# Reshaping a minibinder against a Flavobacterium thioredoxin family protein

The target is a thioredoxin family protein from Flavobacterium.

Target sequence: MKKIVSITLLLFAVSFGYSQKSYGISFKELEQKMAQQPRPILIKMYTGWCAICKIQDKQIEKDSALQQLFANNYYYIELDAESREPITFNTTIYTFIPHGTGGLHALAALLGDAKGAYPSWVLLSPDYKIEARYNGLIKSRELVKILSQFSEQH

Starting binder: QNELRDFLRRPADLSDPQFRQKFLVLAALYAGEDAFSKNPLRMTDEEFRRFYERYKPILEEAARAQ

Predicted structure:
Amino acid sequence: MKKIVSITLLLFAVSFGYSQKSYGISFKELEQKMAQQPRPILIKMYTGWCAICKIQDKQIEKDSALQQLFANNYYYIELDAESREPITFNTTIYTFIPHGTGGLHALAALLGDAKGAYPSWVLLSPDYKIEARYNGLIKSRELVKILSQFSEQH
Amino acid sequence: QNELRDFLRRPADLSDPQFRQKFLVLAALYAGEDAFSKNPLRMTDEEFRRFYERYKPILEEAARAQ
């Protein structure tokens, strides 16, 4: 019984190393969800060292209207621009591209700003067309207005 | 070490998706976003060939400047 409990706790500890926000999805989930119900895709690109990204996160976490828009009208995804993990997006596999002592995830570089203006926002239509890009902090009230207007047209 | 120069010296395989993706990312890093006015994720083979011919000399110049 102790051995079984220890194995179970180890597996759960590994799972708890990653937390996904309730109003968002992963890229792994996106392909199936798009096949079941196409929606606009909203991607926020960030890095672990980005202080403005943390300010943006706190604003999102305090705004329940914004979170409901993300969850109900979009597929909201956060992308670490320095992620080392392969990402499948619209049937294509994107990988980390080493550069100098670090690098950049190819998906972040090609969707957003390769020169590192974070947070970086990309809005895609349900047929994967880029509708808008923006680099920098967006106040949560402004996001609610933009996303509500766009959602009424889709 | 000059990672850009080493990449550009390798034989180019324009039909290889991994080569295309790396070339596009390097072009974005060294030449900026001018080439990506629409959607770089959906280039046809002919669009990528023209992009490659345009940006290879720019990347070679950037490699020499290091």

Every structure and binding effect here is a computed prediction that only experiments could confirm.

## p.Lys22Met

Does p.Lys22Met weaken binding? Yes, it is predicted to. Lys22, in the binder's second helix, rests against target Ile97, and methionine does the same. A nonpolar side chain might seem the better partner for isoleucine, but lysine already has a long hydrocarbon stem. The contacts do not explain the decline, and the starting design remains the reference, the best so far.

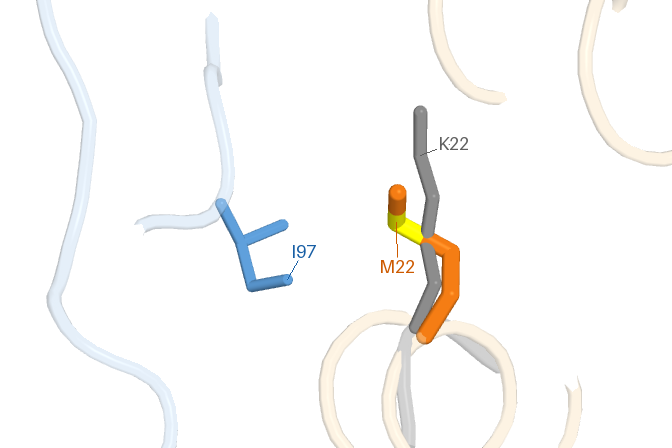
The p.Lys22Met replacement beside target Ile97, with the old side chain gray, the new one orange and target residues blue. These views use one predicted model apiece and draw its polar contacts as dashes; the text goes by what most predictions agree on, which may be fewer bonds.

## p.Leu29Phe and p.Arg42Ile

What do p.Leu29Phe and p.Arg42Ile together do to affinity? They lower it in the prediction. In the second helix, Leu29 touches target His99 and Ala114. Phenylalanine keeps His99 but trades Ala114 for Gly103, Leu104 and a backbone hydrogen bond to Lys115.

In the binder's loop, Arg42 hydrogen-bonds to the backbone of target Asp127 and Tyr128, whereas isoleucine only grazes Thr92. Either replacement could be responsible, and neither is kept.

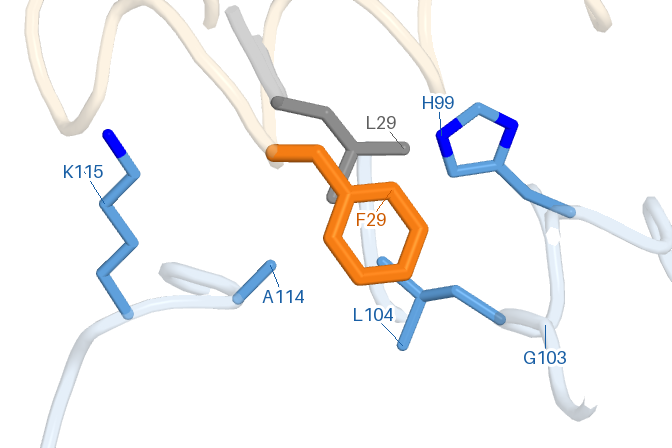
The p.Leu29Phe replacement with target His99, Gly103, Leu104, Ala114 and Lys115.

## p.Gln21Leu and p.Ala28Leu

With p.Gln21Leu and p.Ala28Leu, is binding stronger or weaker? Much weaker, by prediction. Gln21, in the second helix, hydrogen-bonds to the backbone of target Ile93 and Thr95 while lying against Tyr94 and Ala106. Leucine's side chain cannot make such bonds. Ala28 only brushes target Ala114 and Lys115, and a larger residue might crowd them. The mutant cannot be placed reliably on the target, so both explanations are conjecture. The reference stands.

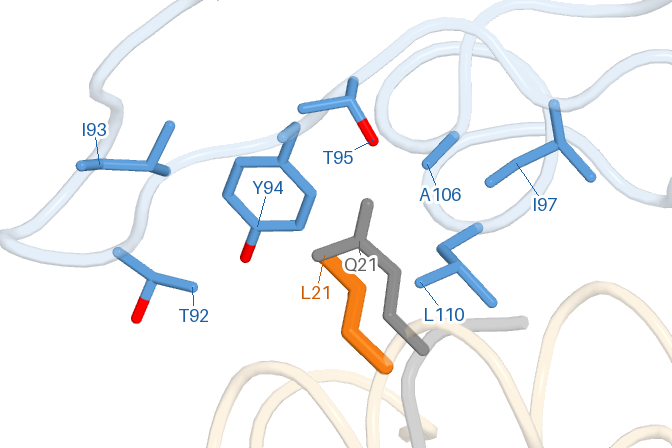
The p.Gln21Leu replacement with target residues including Ile93, Tyr94, Thr95 and Ala106.

## p.Leu26Tyr and p.Pro40Asp

Would the mutant with p.Leu26Tyr and p.Pro40Asp be a stronger or a weaker candidate? Stronger, the prediction suggests. Leu26, in the second helix, hardly reaches target His99, but the larger tyrosine settles against it. In the loop, Pro40's contact with target Leu110 gives way to a salt bridge from aspartate to Lys129.

The binder also shifts, and its Glu3 gains a hydrogen bond to target His99. The credit cannot be divided, and both replacements enter the new reference.

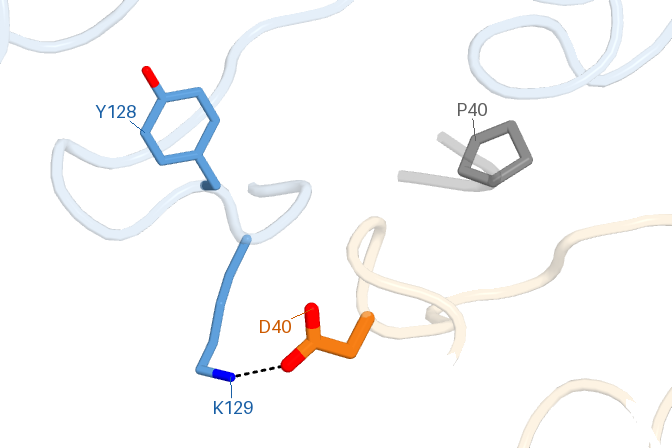
The p.Pro40Asp replacement near target Tyr128 and Lys129, with the old binder laid onto the new pose.

## p.Gly32Tyr

Should p.Gly32Tyr be avoided? Not necessarily; its predicted effect is neutral. Gly32, in the loop, has no lasting contact, while tyrosine leans on target Lys115. As the binder shifts, its Val25 exchanges target Leu104 for Ala109 and Leu110, and its Tyr26 leaves His99. Gains and losses may cancel, and the reference is unchanged.

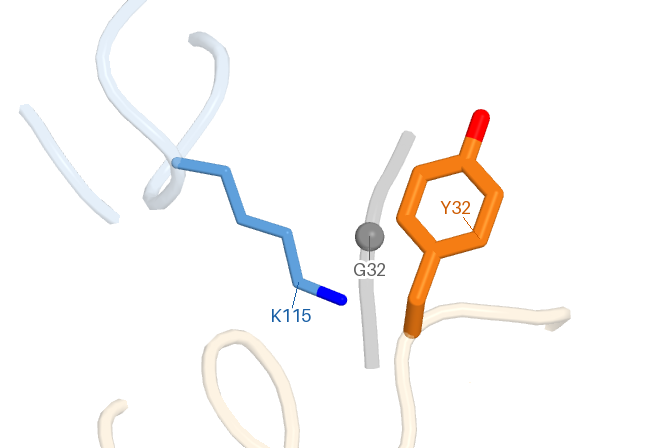
The p.Gly32Tyr replacement beside target Lys115.

## p.Leu29Asp

Does p.Leu29Asp weaken binding? Yes, the predicted loss is large. Leu29 now lies against target His99 and Lys115, whereas aspartate makes only a backbone hydrogen bond to Lys115. The pose shifts, breaking hydrogen bonds from binder Glu3 to target His99 and from binder Gln21 to target Thr95. A short, charged side chain probably cannot fill the space that suits leucine, so Leu29 stays.

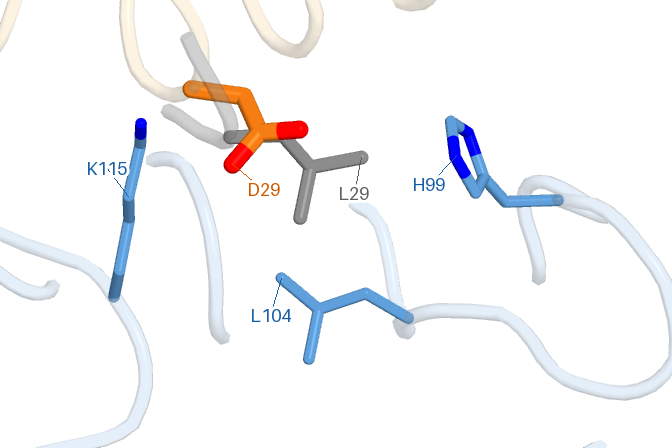
The p.Leu29Asp replacement with target His99, Leu104 and Lys115.

## p.Glu3Pro

What does p.Glu3Pro do to the binder's affinity? It raises the computed affinity. Glu3, at the start of the first helix, hydrogen-bonds to target His99 and the backbone of Gly100. Proline gives up those bonds and rests against Pro98.

The binder shifts, bringing its Val25 from target Leu104 to Ala109 and Leu110, and its Tyr26 from His99 to Ile97. Proline is well tolerated in a helix's first turn, and this nonpolar fit may outweigh exposed hydrogen bonds that compete with water. This mutant becomes the reference.

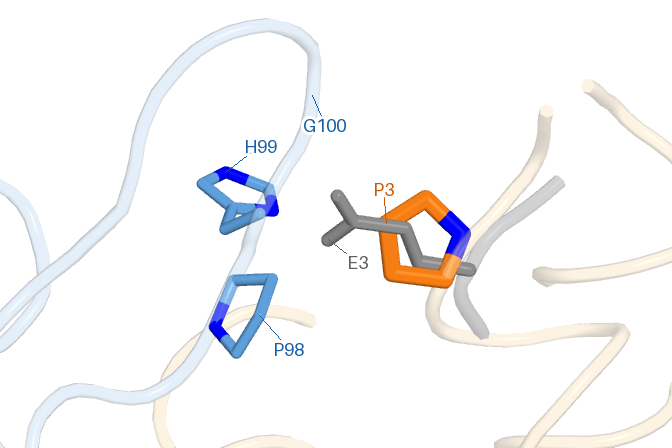
The p.Glu3Pro replacement with target Pro98, His99 and Gly100, the old binder laid onto the new pose.

## p.Lys38Asp

Which word fits the p.Lys38Asp mutant's binding, stronger or weaker? Neither; it is modelled as about equal. Lys38, in the loop, skims target Ile130 and Arg133, while aspartate touches Lys129. A negative charge could suit these basic neighbours, but binder Asp40 loses its salt bridge to target Lys129, perhaps offsetting any benefit. The reference keeps Lys38.

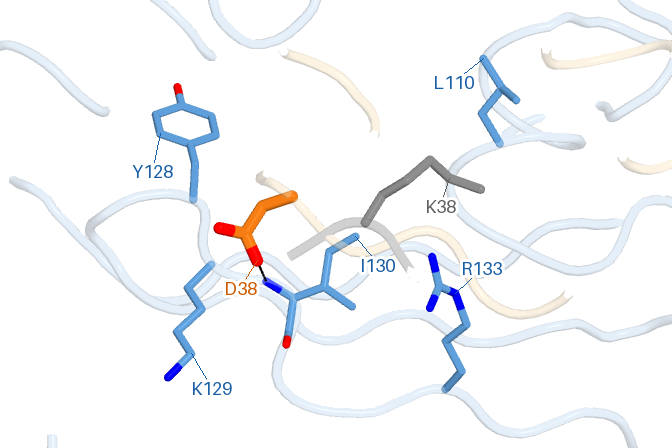
The p.Lys38Asp replacement with target residues including Lys129, Ile130 and Arg133.

## p.Tyr26Val and p.Leu29Gln

Do p.Tyr26Val and p.Leu29Gln make a stronger or a weaker candidate? A far weaker one, the model indicates. In the reference, Tyr26 covers target Ile97 and hydrogen-bonds to the Pro98 backbone, while Leu29 touches His99 and Ala114.

The mutant binds in a different pose. Val26 meets target Leu110, and Gln29 takes the site that binder Gln21 had held, by target Ile93, Tyr94, Thr95 and Ala106. That site seems to attract glutamine, but the rearrangement apparently costs more than it returns. Neither replacement is kept.

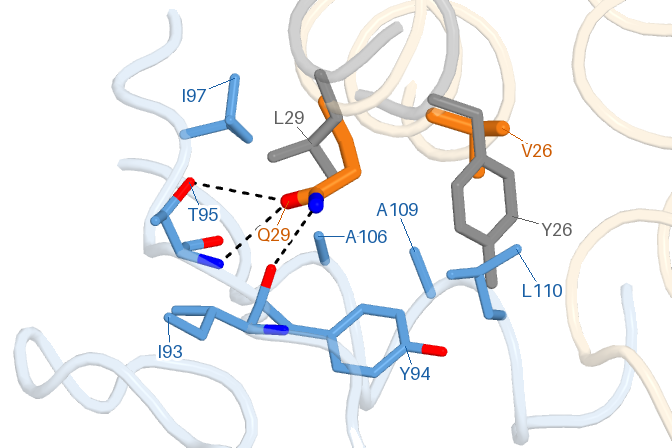
The p.Leu29Gln and p.Tyr26Val replacements with target residues including Ile93, Tyr94, Thr95 and Leu110, the old binder laid onto the new pose.

## p.Tyr30Asn

Is p.Tyr30Asn one to avoid? Not especially; predicted binding holds steady. Tyr30, in the second helix, both touches and hydrogen-bonds to target His99, while the shorter asparagine makes no persistent contact. An interaction that looks useful thus seems to contribute little. With nothing gained, the reference keeps tyrosine.

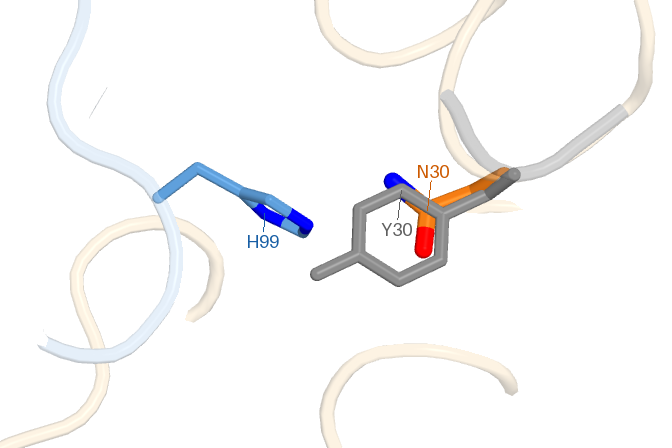
The p.Tyr30Asn replacement near target His99.

## p.Ser37Asp

Does p.Ser37Asp weaken binding? No, it is predicted to strengthen it. Neither serine nor aspartate at this loop position keeps contact with the target, but the neighbours change. Binder Glu33 gains a salt bridge to target Arg133, and binder Lys38 gains hydrogen bonds to the backbone of target Ala109 and Gly112. Binder Asp40 loses its salt bridge to target Lys129.

Aspartate may act indirectly, by favoring a loop shape that presents these neighbours better. It joins the reference.

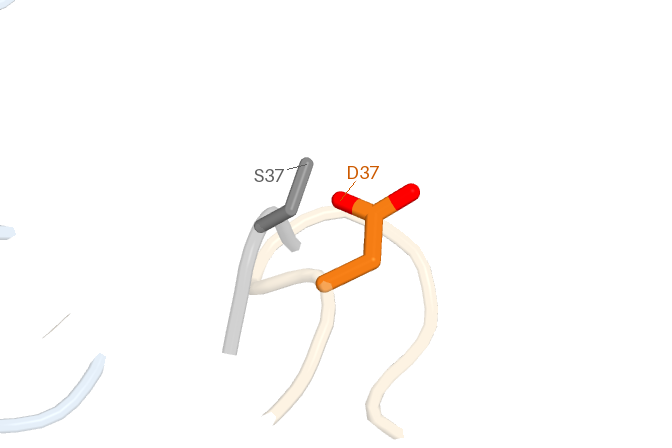
The p.Ser37Asp replacement, with no target residue close enough to be drawn.

## p.Ala28Val and p.Asn39Val

What happens to affinity with p.Ala28Val and p.Asn39Val? The computed affinity falls. Valine at helix position 28 presses on target Ala114, which alanine only brushed, but binder Leu29 loses its own contact there. In the loop, Asn39 touches target Lys129 and Ile130 and hydrogen-bonds to the Ile130 backbone, whereas valine sits against Leu110. Crowding in the helix or the lost polar contact could explain the drop. Both replacements are set aside.

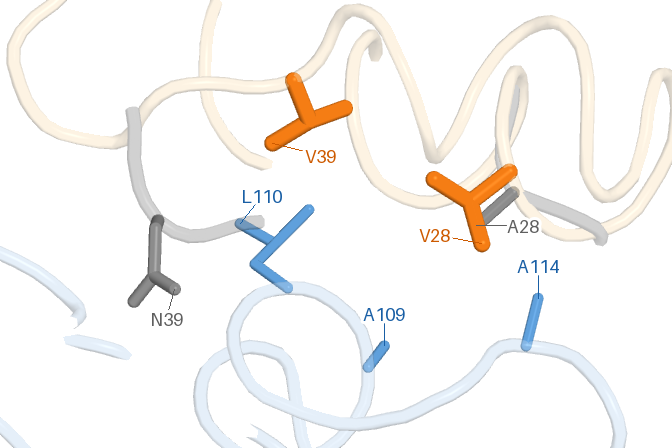
The p.Asn39Val and p.Ala28Val replacements with target Ala109, Leu110 and Ala114, the old binder laid onto the new pose.

## p.Leu29Phe

With p.Leu29Phe alone, is binding stronger or weaker? Far weaker, in the model. Phenylalanine again keeps target His99 and exchanges Ala114 for Leu104, this time without the backbone hydrogen bond to Lys115 that Leu29 now makes. Nearby, binder Glu33 loses its contacts with target Asp113 and Ala114.

Taken with the aspartate and glutamine mutants, this suggests that position 29 needs leucine's shape as well as its nonpolar character. The reference stands.

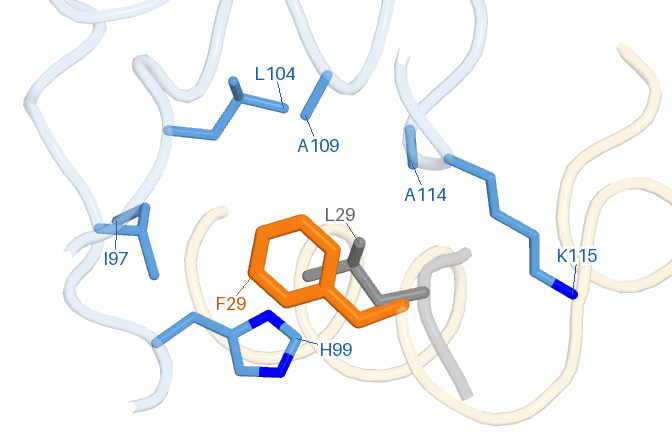
The p.Leu29Phe replacement with target residues including His99, Leu104, Ala114 and Lys115.

## p.Leu24Val and p.Glu33His

Would p.Leu24Val with p.Glu33His give a stronger or a weaker candidate? Weaker, as predicted. At helix position 24, valine makes firmer contact with target Leu110 than leucine does. In the loop, Glu33 forms a salt bridge with target Arg133 and a hydrogen bond to the Ala114 backbone, despite sitting near the like-charged Asp113.

Histidine maintains none of this, and binder Lys38 also lets go of target Ala109, Leu110 and Gly112. Losing that network is a plausible cause, though the replacements are not tested separately. Neither is kept.

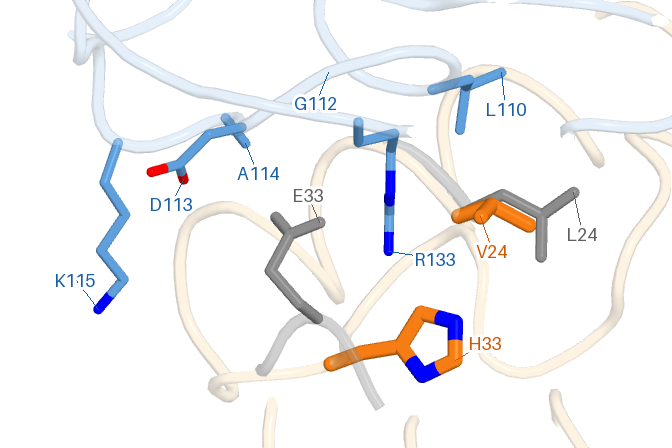
The p.Glu33His and p.Leu24Val replacements with target residues including Leu110, Asp113, Ala114 and Arg133.

## p.Gln21Ile and p.Tyr26Phe

Should the combination of p.Gln21Ile and p.Tyr26Phe be avoided? Yes, predicted binding drops. Both helix positions keep some packing, Ile21 with target Tyr94 and Phe26 with Ile97. However, Gln21's hydrogen bonds to the backbone of target Ile93 and Thr95 disappear, as does Tyr26's to Pro98. Binder Gln18 also loses its bond to target Thr95.

These backbone groups probably need polar partners, although neither replacement can be blamed alone. The reference is retained.

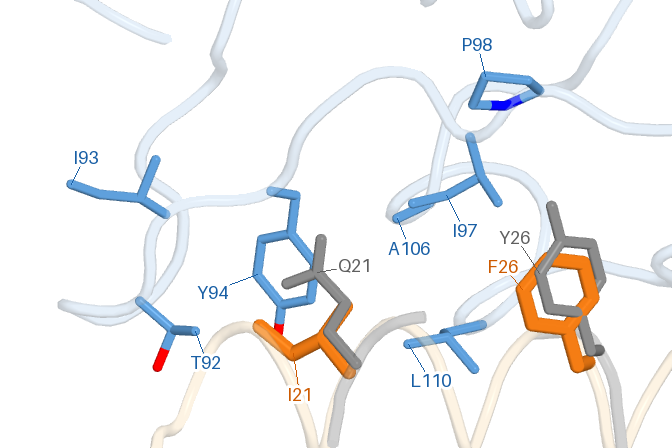
The p.Gln21Ile and p.Tyr26Phe replacements with target residues including Ile93, Tyr94, Thr95, Ile97 and Pro98.

## p.Arg42Glu

Does p.Arg42Glu weaken binding? No, predicted binding looks unaffected. Loop residue Arg42 now hydrogen-bonds to target Thr91 and the backbone of Asn90, while glutamate finds no steady partner. Arginine has changed partners since the starting design, so it may be too mobile to contribute much. The reference keeps it.

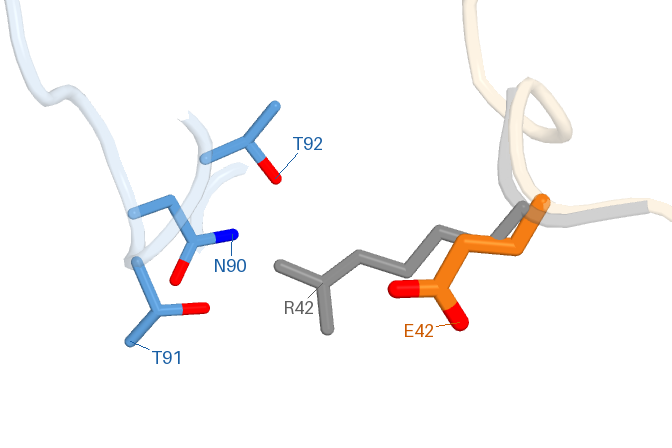
The p.Arg42Glu replacement near target Asn90, Thr91 and Thr92.

## What this target wants from a binder

The best design carries p.Glu3Pro, p.Leu26Tyr, p.Ser37Asp and p.Pro40Asp. It is predicted to bind far better than the starting design, and its interface is modelled with confidence.

Final binder: QNPLRDFLRRPADLSDPQFRQKFLVYAALYAGEDAFDKNDLRMTDEEFRRFYERYKPILEEAARAQ

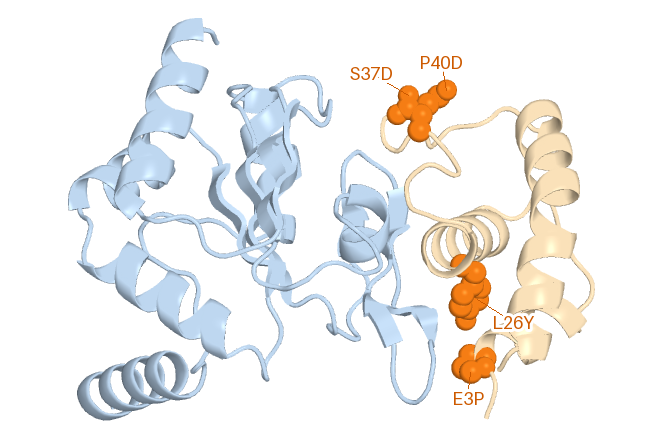
The whole final complex, with the target pale blue, the binder pale orange and side chains that differ from the start as orange spheres.

The predictions favor a binder whose second helix combines nonpolar packing with hydrogen bonds to the target's backbone. Binder Val25 lies against target Ile97, Ala106, Ala109 and Leu110, and position 29 prefers leucine beside target His99 and Ala114. Binder Gln18 and Gln21 supply polar partners for target Ile93 and Thr95, while binder Tyr26 offers a ring to target Ile97 and a hydrogen bond to Pro98. Support for Gln21 and Tyr26 comes from paired replacements, and Gln18 and Val25 are never varied.

Beyond that helix, the predictions favor proline at binder position 3, against target Pro98, and a polar loop. There, Asp37 appears to help indirectly, while binder Glu33, Lys38 and Asn39 engage target Arg133, the backbone of Ala109 and Gly112, and Ile130, respectively. Binder positions 30, 32 and 42 tolerate the replacements tried alone, as does position 38 before Asp37 arrives.

The predictions disfavor aspartate or phenylalanine at binder position 29 and methionine at 22. With less certainty, they also count against enlarging binder Ala28 or stripping the polar side-chain groups from positions 21, 26, 33 and 39.